# Mutating a nanobody against a DUF4440 domain-containing protein

Target, a DUF4440 domain-containing protein: MQAAVDGEMRLLDPEVRASPDRVLELLDPEFTEIGASGRWWDVESILTVTSGGSISPESPVKVSDMSGAVLAPGIVHLTYFADNQGRRVWRSSLWRSTETGWRLYFHQGTSAG

Starting nanobody binder, numbered sequentially along the chain: QVQLQESGGGLVQAGGSLRLSCTTSGFNINDYILSWFRQAPGEEREFVGAIIASRGTTYYADSVKGRFTISRDNAKNTFYLQMNSLKTEDTAVYYCAAHRVPLFDEGPDDVPAYWGQGTQVTVSS

Here is the predicted structure of the unmutated complex.
């Protein structure tokens, strides 16, 4: 549980987001995401995005209502509300344990308007 | 100010080789994914490949795997695209870009990547 929450919070930390290595080492090799636009992403397609999201050190993402459930051994589901400079999104993440640590397997955002 | 500038483009015969350079300023390349894209007339811009400058890990589009190699020189704030076994379909304007890992897609207010001005590569048969 806590390792998945810590991993999620690191992926929202501007200092971590400034380092591609630190971000990519938290992603599962099979990672996928459905963005708020409805588009599917994987690790390879993330590298081709020219208009992806940005996290500012001056305006960190505000997280609230973090909730987690252990769905199975080594599988954690997180849900939370994120406010990034007025962009409000409910987020859902699946983390799984691997031999090299906990990795984000799936993420999806839903705009809260 | 952040700047990227491509160089090394030109005319080359099919089967030949060419090396493009992207010189950067105004940022630390180790904080970015460094990418090459290309665009042929009337087509959408196409991903060619990327390097994570801090690690040297590279990724390539299927159409160029085995023929193109990306490398970097952190001391010179420069990264390269070595193009071998060139084909006429490789003819395009080649662009370098620098961007962060775009995670948790947040919509239309996203900050775009930094782009170079482009350099023409023409492969003749």
């Amino acid at each position: 549980m806590q390792a998945a929450v810590d991993g999620e919070m690191r992926l929202l930390d501007p200092e971590v987001r400034a380092s591609p290595d630190r971000v990519l080492e938290l992603l599962d090799p099979e990672f996928t995401e459905i963005g708020a636009s409805g588009r599917w992403w994987d690790v390879e397609s993330i590298l081709t995005v020219t208009s992806g999201g940005s996290i500012s050190p001056e305006s960190p993402v505000k997280v609230s209502d973090m909730s987690g459930a252990v769905l199975a051994p080594g599988i954690v589901h997180l849900t939370y509300f994120a406010d990034n400079q007025g962009r409000r999104v409910w987020r859902s993440s699946l983390w799984r344990s691997t031999e090299t640590g906990w990795r984000l397997y799936f993420h999806q955002g839903t705009s809260a308007g | 100010q952040v700047q990227l500038q491509e160089s090394g483009g030109g005319l080359v015969q099919a089967g030949g080789s060419l090396r493009l350079s992207c010189t950067t300023s105004g940022f630390n390349i180790n904080d970015y994914i460094l990418s090459w894209f290309r665009q042929a007339p009337g087509e959408e811009r196409e991903f060619v490949g990327a390097i994570i400058a801090s690690r040297g890990t590279t990724y390539y589009a299927d159409s160029v795997k085995g023929r193109f190699t990306i490398s970097r020189d952190n001391a010179k704030n420069t990264f390269y695209l070595q193009m071998n076994s060139l084909k006429t379909e490789d003819t395009a304007v080649y662009y370098c870009a620098a961007h962060r890992v775009p995670l948790f897609d947040e919509g239309p207010d996203d900050v775009p990547a930094y782009w170079g001005q482009g350099t023409q590569v023409t492969v003749s048969s």

All structures and binding effects described here are computed predictions, not laboratory measurements.

## Trial 1: D105S and E106S

Relative to the starting design, the D105S/E106S variant does essentially nothing to predicted binding. Both positions lie in CDR3, the binder's third antigen-binding loop. The starting design cannot be placed reliably on the target, so there are no old contacts to compare. In the variant, S105 makes backbone hydrogen bonds with target E33 and A36, while S106 rests against target R87 and hydrogen-bonds to R91. These contacts bring no evident advantage, and the starting design remains the running best.

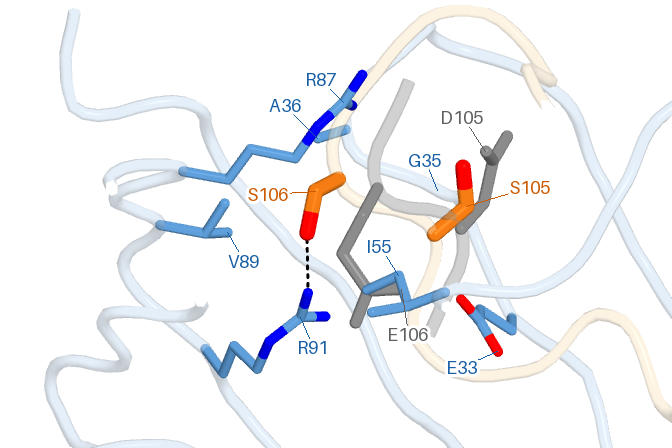
D105S and E106S near target E33, A36, R87 and R91, with old side chains gray, new ones orange and target residues blue. Each close-up shows one of several predicted models, with close polar atoms joined by dashes; a bond that most other predictions lack is treated as absent in the text.

## Trial 2: F104E and D110L

Predicted affinity for the F104E/D110L variant goes down. CDR3 trades an aromatic ring for an acid at 104, and an acid for a hydrophobic side chain at 110. Neither design has a dependable pose, so contacts cannot explain the loss. Both mutations are dropped.

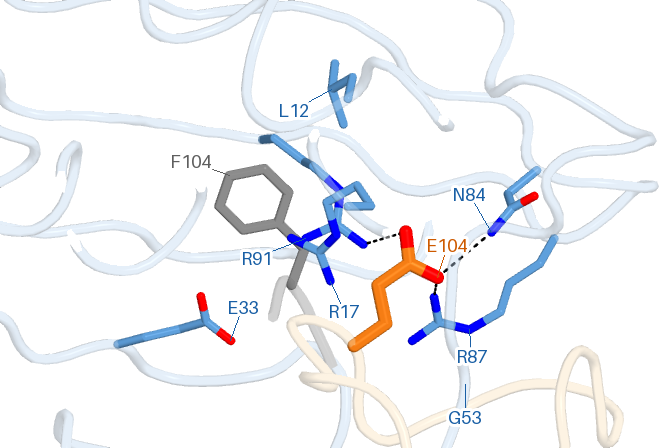
F104E with target L12, R17, E33 and R91.

## Trial 3: G107W

For the G107W variant, the predicted strength of binding stays about the same. A large indole ring appears where CDR3 had a flexible glycine, but the binder's placement remains uncertain. The starting design is still the running best.

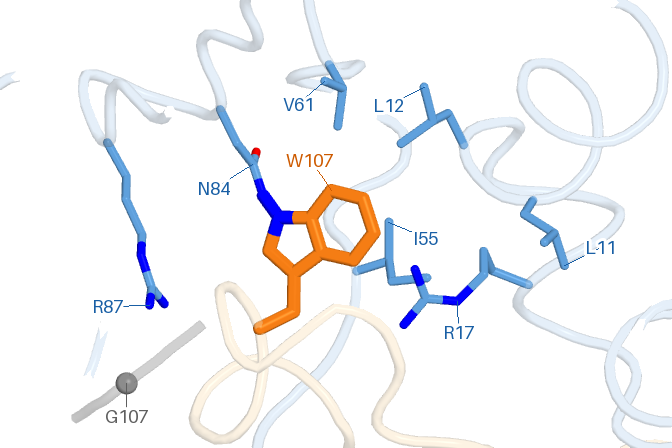
G107W near target L11, L12 and R17, with the old binder laid onto the new pose.

## Trial 4: P102S, F104Q and A113W

It seems from the prediction that the P102S/F104Q/A113W variant binds less strongly than the running best. CDR3 loses a rigid proline and an aromatic ring, and gains bulk at 113. There is no trustworthy pose to interpret. As in trial 2, the loss accompanies removal of the ring at 104, although neither trial isolates that change. The variant is set aside.

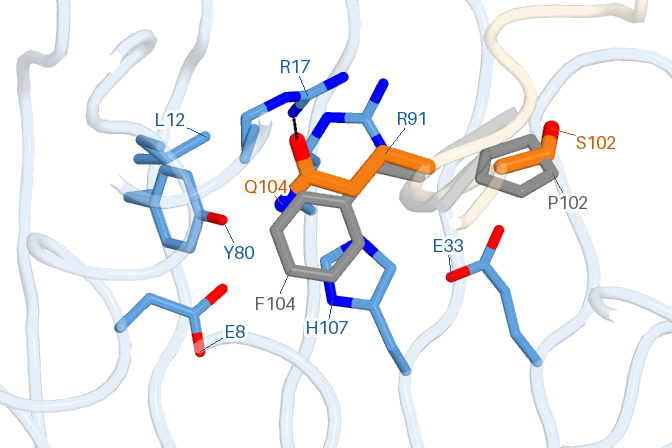
F104Q and P102S with target E8, L12, E33 and H107.

## Trial 5: P102R, D105Q and V111P

Incorporating P102R, D105Q and V111P is predicted to boost affinity. The binder now takes a well-defined position. Its R102 hydrogen-bonds to the backbone of target T50 and G52 and lies against S51, all in one loop. Binder Q105 makes a backbone hydrogen bond to target E33, hydrogen-bonds to W41, and contacts W41 and G53. Binder P111 only grazes target I55.

Replacing the proline at 102 may help CDR3 reach the target loop, but the mutations cannot be credited separately. All three enter the new running best.

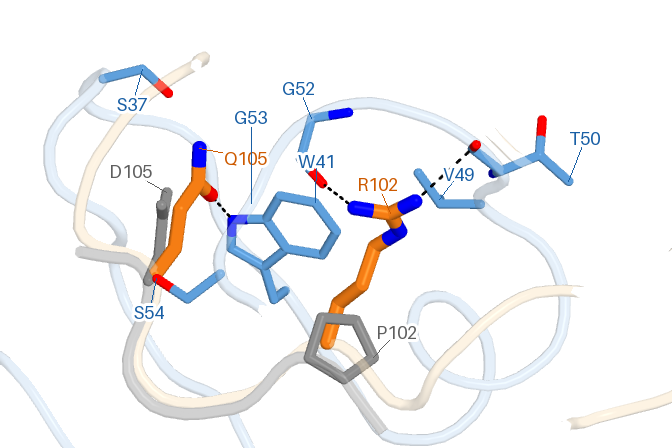
D105Q and P102R with target W41, T50, G52 and G53.

## Trial 6: F104Y and G107W

What the F104Y/G107W variant does to predicted binding is improve it. Binder F104 sits among target L11, L12, L104 and H107, with a backbone hydrogen bond to E33. Tyrosine keeps all but the L11 contact and adds a hydrogen bond to target E8, as suits a hydroxyl at the edge of a hydrophobic patch. At 107, glycine's backbone bond with target G53 gives way to tryptophan packing against target L12, R17, V61 and R91.

The pose shifts, bringing binder V101 against target L24 and separating binder I52 from target P20. Although G107W alone is neutral in trial 3, the background differs here, so either mutation may contribute. Both are carried forward.

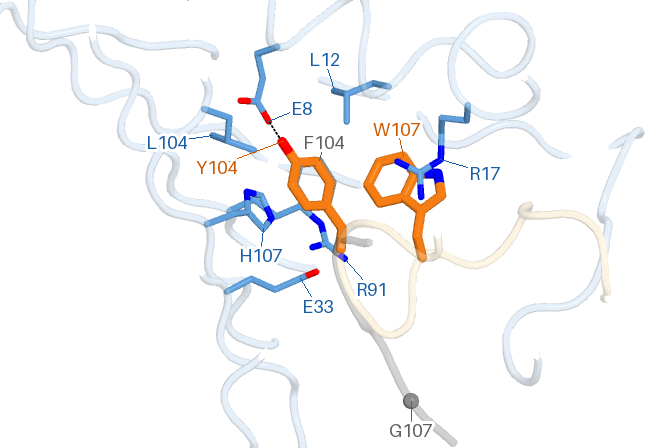
F104Y and G107W with target E8, L12, R17, R91 and H107.

## Trial 7: D31W and Q105N

Predicted affinity for the D31W/Q105N variant goes down sharply. In the running best, D31 of CDR1 merely brushes target A18 and P20, while Q105 hydrogen-bonds to target E33 and lies against G35 and W41. The variant has no reliable pose. Asparagine may be too short at 105, or tryptophan poorly tolerated at 31. Neither is kept.

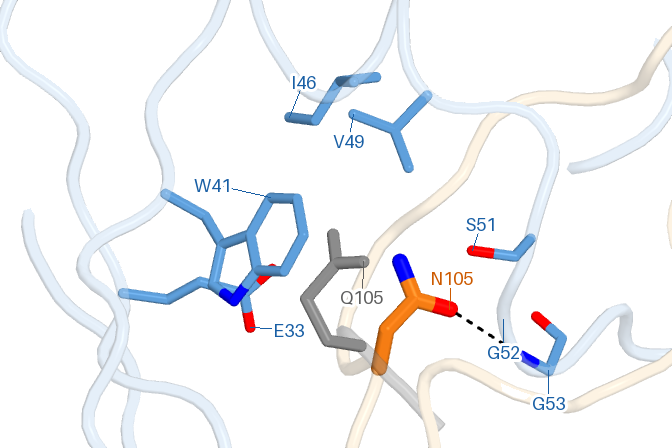
Q105N with target E33, W41 and G53.

## Trial 8: Y59L and R102F

For the Y59L/R102F variant, the computed strength of binding grows greatly. In CDR2, L59 contacts target E44 and L47 just as tyrosine does. In CDR3, F102 keeps arginine's contacts with target V49 and G52 and extends them to T50 and S51. Binder H99 and W107 also gain hydrogen bonds to the backbone of target V49 and G53, respectively.

A flat, nonpolar ring plausibly gives this target loop a better surface to settle on, though a contribution from Y59L cannot be excluded. This variant becomes the running best.

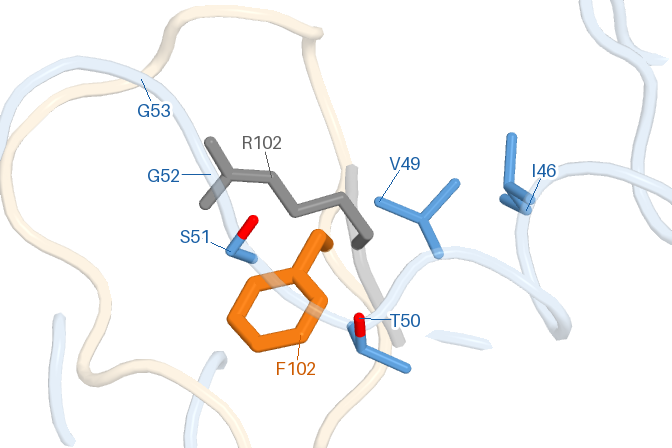
R102F with target V49, T50, S51 and G52.

## Trial 9: F102Y, P108G and D109G

It seems that the modelled F102Y/P108G/D109G variant binds far less strongly than the running best. Y102 loses phenylalanine's packing along target V49 to G52 and only skims E33, I55 and E58. G108 gives up proline's contacts with target V61 and N84, and G109 loses aspartate's already faint contacts.

Adjacent glycines may loosen CDR3, and the added hydroxyl may fit poorly at 102. A new salt bridge from binder E106 to target R91 evidently does not compensate, and the mutations are discarded.

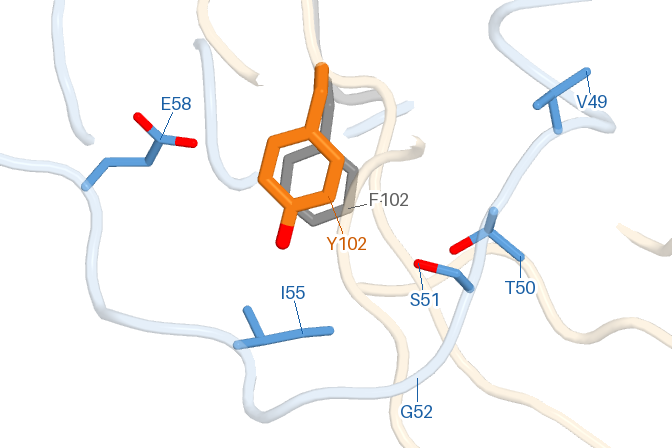
F102Y with target V49, G52, I55 and E58.

## Trial 10: R100Y, Y104F and W107F

Incorporating R100Y, Y104F and W107F is expected to reduce affinity severely. In the running best, R100 hydrogen-bonds to the backbone of target A18, Y104 hydrogen-bonds to target E8, and W107 spreads over target L12, R17, V61 and R91. The mutations strip CDR3 of a positive charge, the hydroxyl at 104 and some ring surface at 107, and the binder can no longer be placed with confidence. Any of these changes could be responsible, and none is retained.

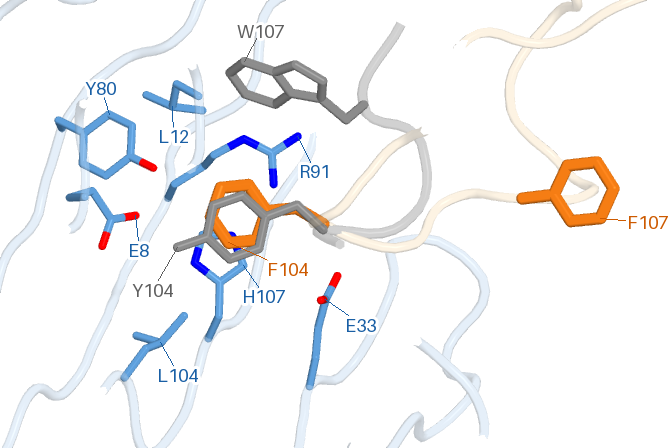
Y104F and W107F with target E8, L12, R91 and H107.

## Trial 11: D31S and V101F

What the D31S/V101F variant does to predicted binding is reduce it greatly. Binder V101 nestles among target P20, V23, L24 and I46, whereas binder D31 is peripheral. The variant has no dependable pose. Phenylalanine might crowd the valine's hydrophobic site, but losing the aspartate could matter as much. The running best is unchanged.

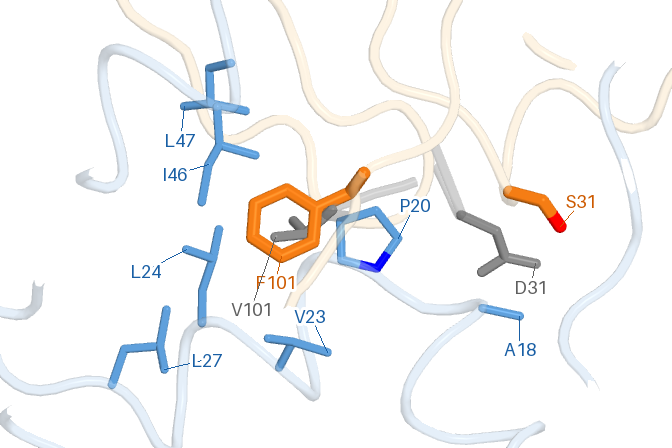
V101F and D31S with target A18, P20, V23, L24 and I46.

## Trial 12: D31I

Predicted affinity for the D31I variant falls steeply. This CDR1 mutation alone leaves the pose uncertain, a result that aspartate's slight contact with target A18 and P20 does not explain. The aspartate may support the binder's loop shape or charge balance. That inference also fits trials 7 and 11, so their losses cannot be pinned on Q105N or V101F. Binder D31 stays.

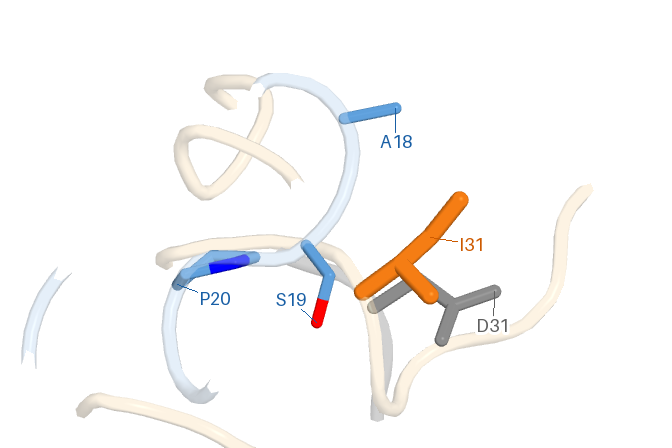
D31I near target A18, S19 and P20, with the variant laid onto the earlier design's pose.

## Trial 13: Y32W and R55S

For the Y32W/R55S variant, the predicted strength of binding shrinks dramatically. R55 in CDR2 forms a salt bridge with target D21 and leans on L24. Serine still hydrogen-bonds to target D21 but loses both the charge pairing and the packing. In CDR1, Y32 grazes target P20, whereas W32 meets target I55 in a shifted pose.

Binder V101 and F102 also lose contact with target L24 and T50, respectively. The missing salt bridge and the larger ring are both plausible causes, and neither mutation is adopted.

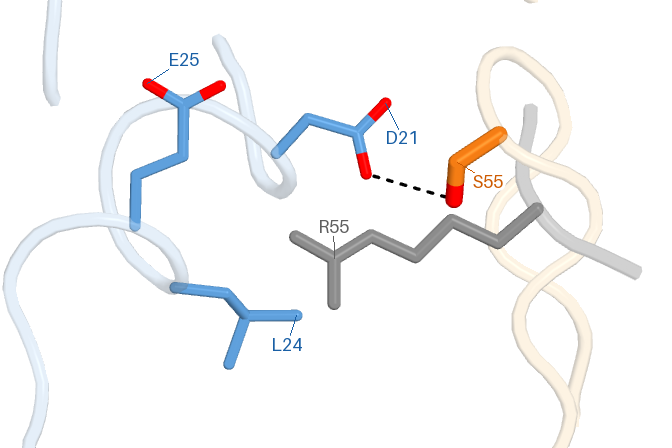
R55S with target D21, L24 and E25.

## Trial 14: Q105E

It seems from the prediction that the Q105E variant binds more strongly than the running best. Glutamate keeps glutamine's packing against target G35 and W41 but leaves target E33. It instead forms a salt bridge with target R87, hydrogen bonds to A36, S37 and W41, and a backbone pairing with S54. Nearby, binder F102 exchanges target T50 for W41 and I46.

The two side chains are similar in size, so the gain probably comes from a negative charge meeting an arginine and neighboring hydrogen-bond donors. The original aspartate has that charge too, but a shorter reach and a different loop around it. Q105E joins the running best.

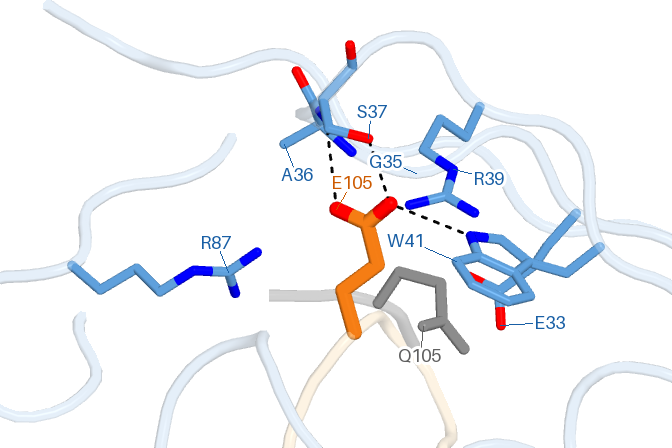
Q105E with target E33, A36, S37, W41 and R87.

## Trial 15: V101F, F102A and W107G

Incorporating V101F, F102A and W107G is predicted to reduce affinity by a wide margin. F101 adds target L24 and L47 to valine's contacts. A102, however, keeps only target V49, losing W41, I46, G52 and G53. Binder W107, which in the running best now lies along target V49, T50, S51 and I55 and pairs its backbone with S54 and S56, becomes a glycine that hardly reaches the target.

Removing these two rings likely outweighs any extra packing at 101. The variant is dropped.

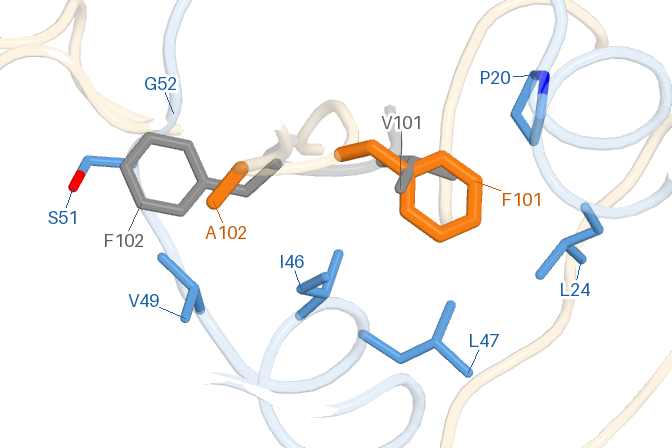
V101F and F102A with target P20, L24, I46, L47 and V49.

## Trial 16: P112N and A113R

What the P112N/A113R variant does to computed binding is weaken it greatly. Near the end of CDR3, P112 rests on target I55, while asparagine finds no stable partner. R113 keeps alanine's contact with target T50 and adds a hydrogen bond to its backbone, but binder H99 and W107 lose their packing against target T50 and S51, respectively. Proline's rigidity or alanine's small size may help the two loops fit together. The running best stands.

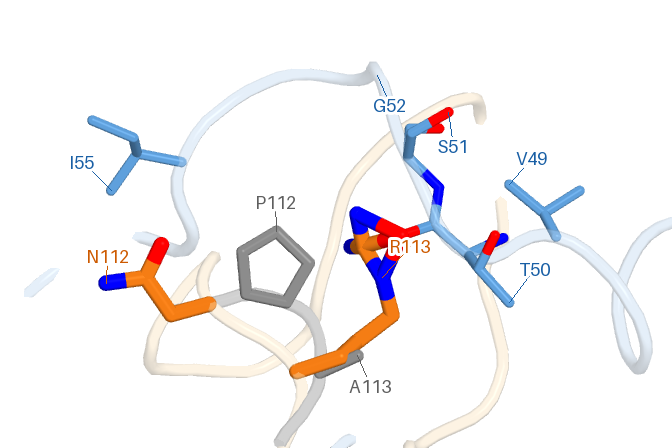
A113R and P112N with target T50, S51 and I55.

## Trial 17: P108L

Predicted affinity for the P108L variant drops a long way. Binder P108 now lies against target R17 and A18, whereas leucine contacts target N84. Its neighbors rearrange as well. Despite some new contacts, binder E105 loses its backbone pairing with target S54, and binder E106 its backbone bond to target R17. Proline probably holds CDR3 in a suitable shape, which also fits the loss accompanying P108G in trial 9. The mutation is not kept.

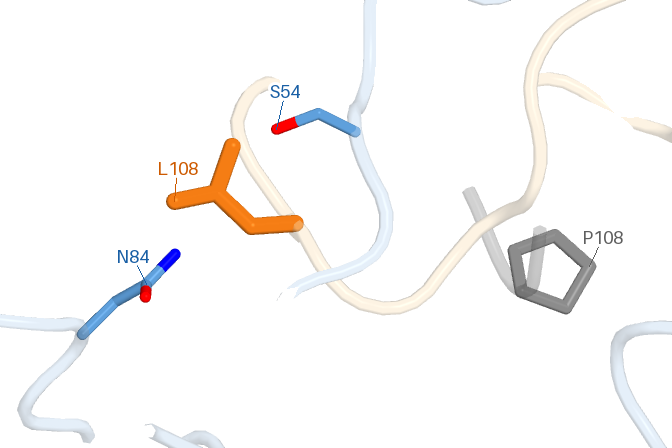
P108L near target S54 and N84, with the old binder laid onto the new pose.

## The resulting design

The overall best is the design from trial 14. It differs from the start by Y59L, P102F, F104Y, D105E, G107W and V111P, has a confidently modelled interface, and is predicted to bind far more strongly.

Final sequence: QVQLQESGGGLVQAGGSLRLSCTTSGFNINDYILSWFRQAPGEEREFVGAIIASRGTTLYADSVKGRFTISRDNAKNTFYLQMNSLKTEDTAVYYCAAHRVFLYEEWPDDPPAYWGQGTQVTVSS

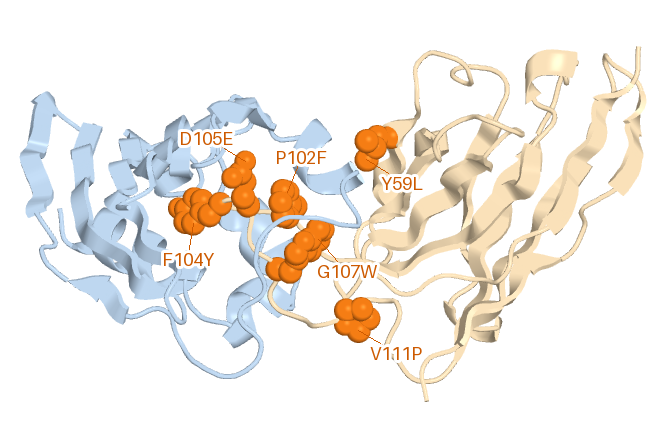
The whole final complex, with the target pale blue, the binder pale orange and side chains that differ from the start as orange spheres.

## What this target wants from a binder

The predictions favor an interface carried by CDR3, with hydrophobic residues followed by acidic ones. Binder V101 meets target P20, V23 and I46, and binder L103 meets target L11, L27 and F31. Phenylalanine at 102 and tryptophan at 107 support the target loop that begins at V49, while tyrosine at 104 combines packing near target L12 with a hydrogen bond to E8. The evidence for these rings comes from combined mutations. Glutamate at 105, paired with target R87, is favored over glutamine on its own, and binder E106 forms salt bridges with target R87 and R91.

Around this core, the favored design has arginine at 55 opposite target D21, leucine at 59 against target L47, and the framework aromatics F37, F47 and W115 beside target T48 or T50.

The predictions argue most directly against isoleucine in place of binder D31 and leucine in place of binder P108, and the first shows that even a residue with little contact can matter. With less certainty about individual causes, they also disfavor shrinking the CDR3 aromatics, adding glycines to that loop, giving up the R55 salt bridge, and replacing the compact P112 and A113 with larger polar residues.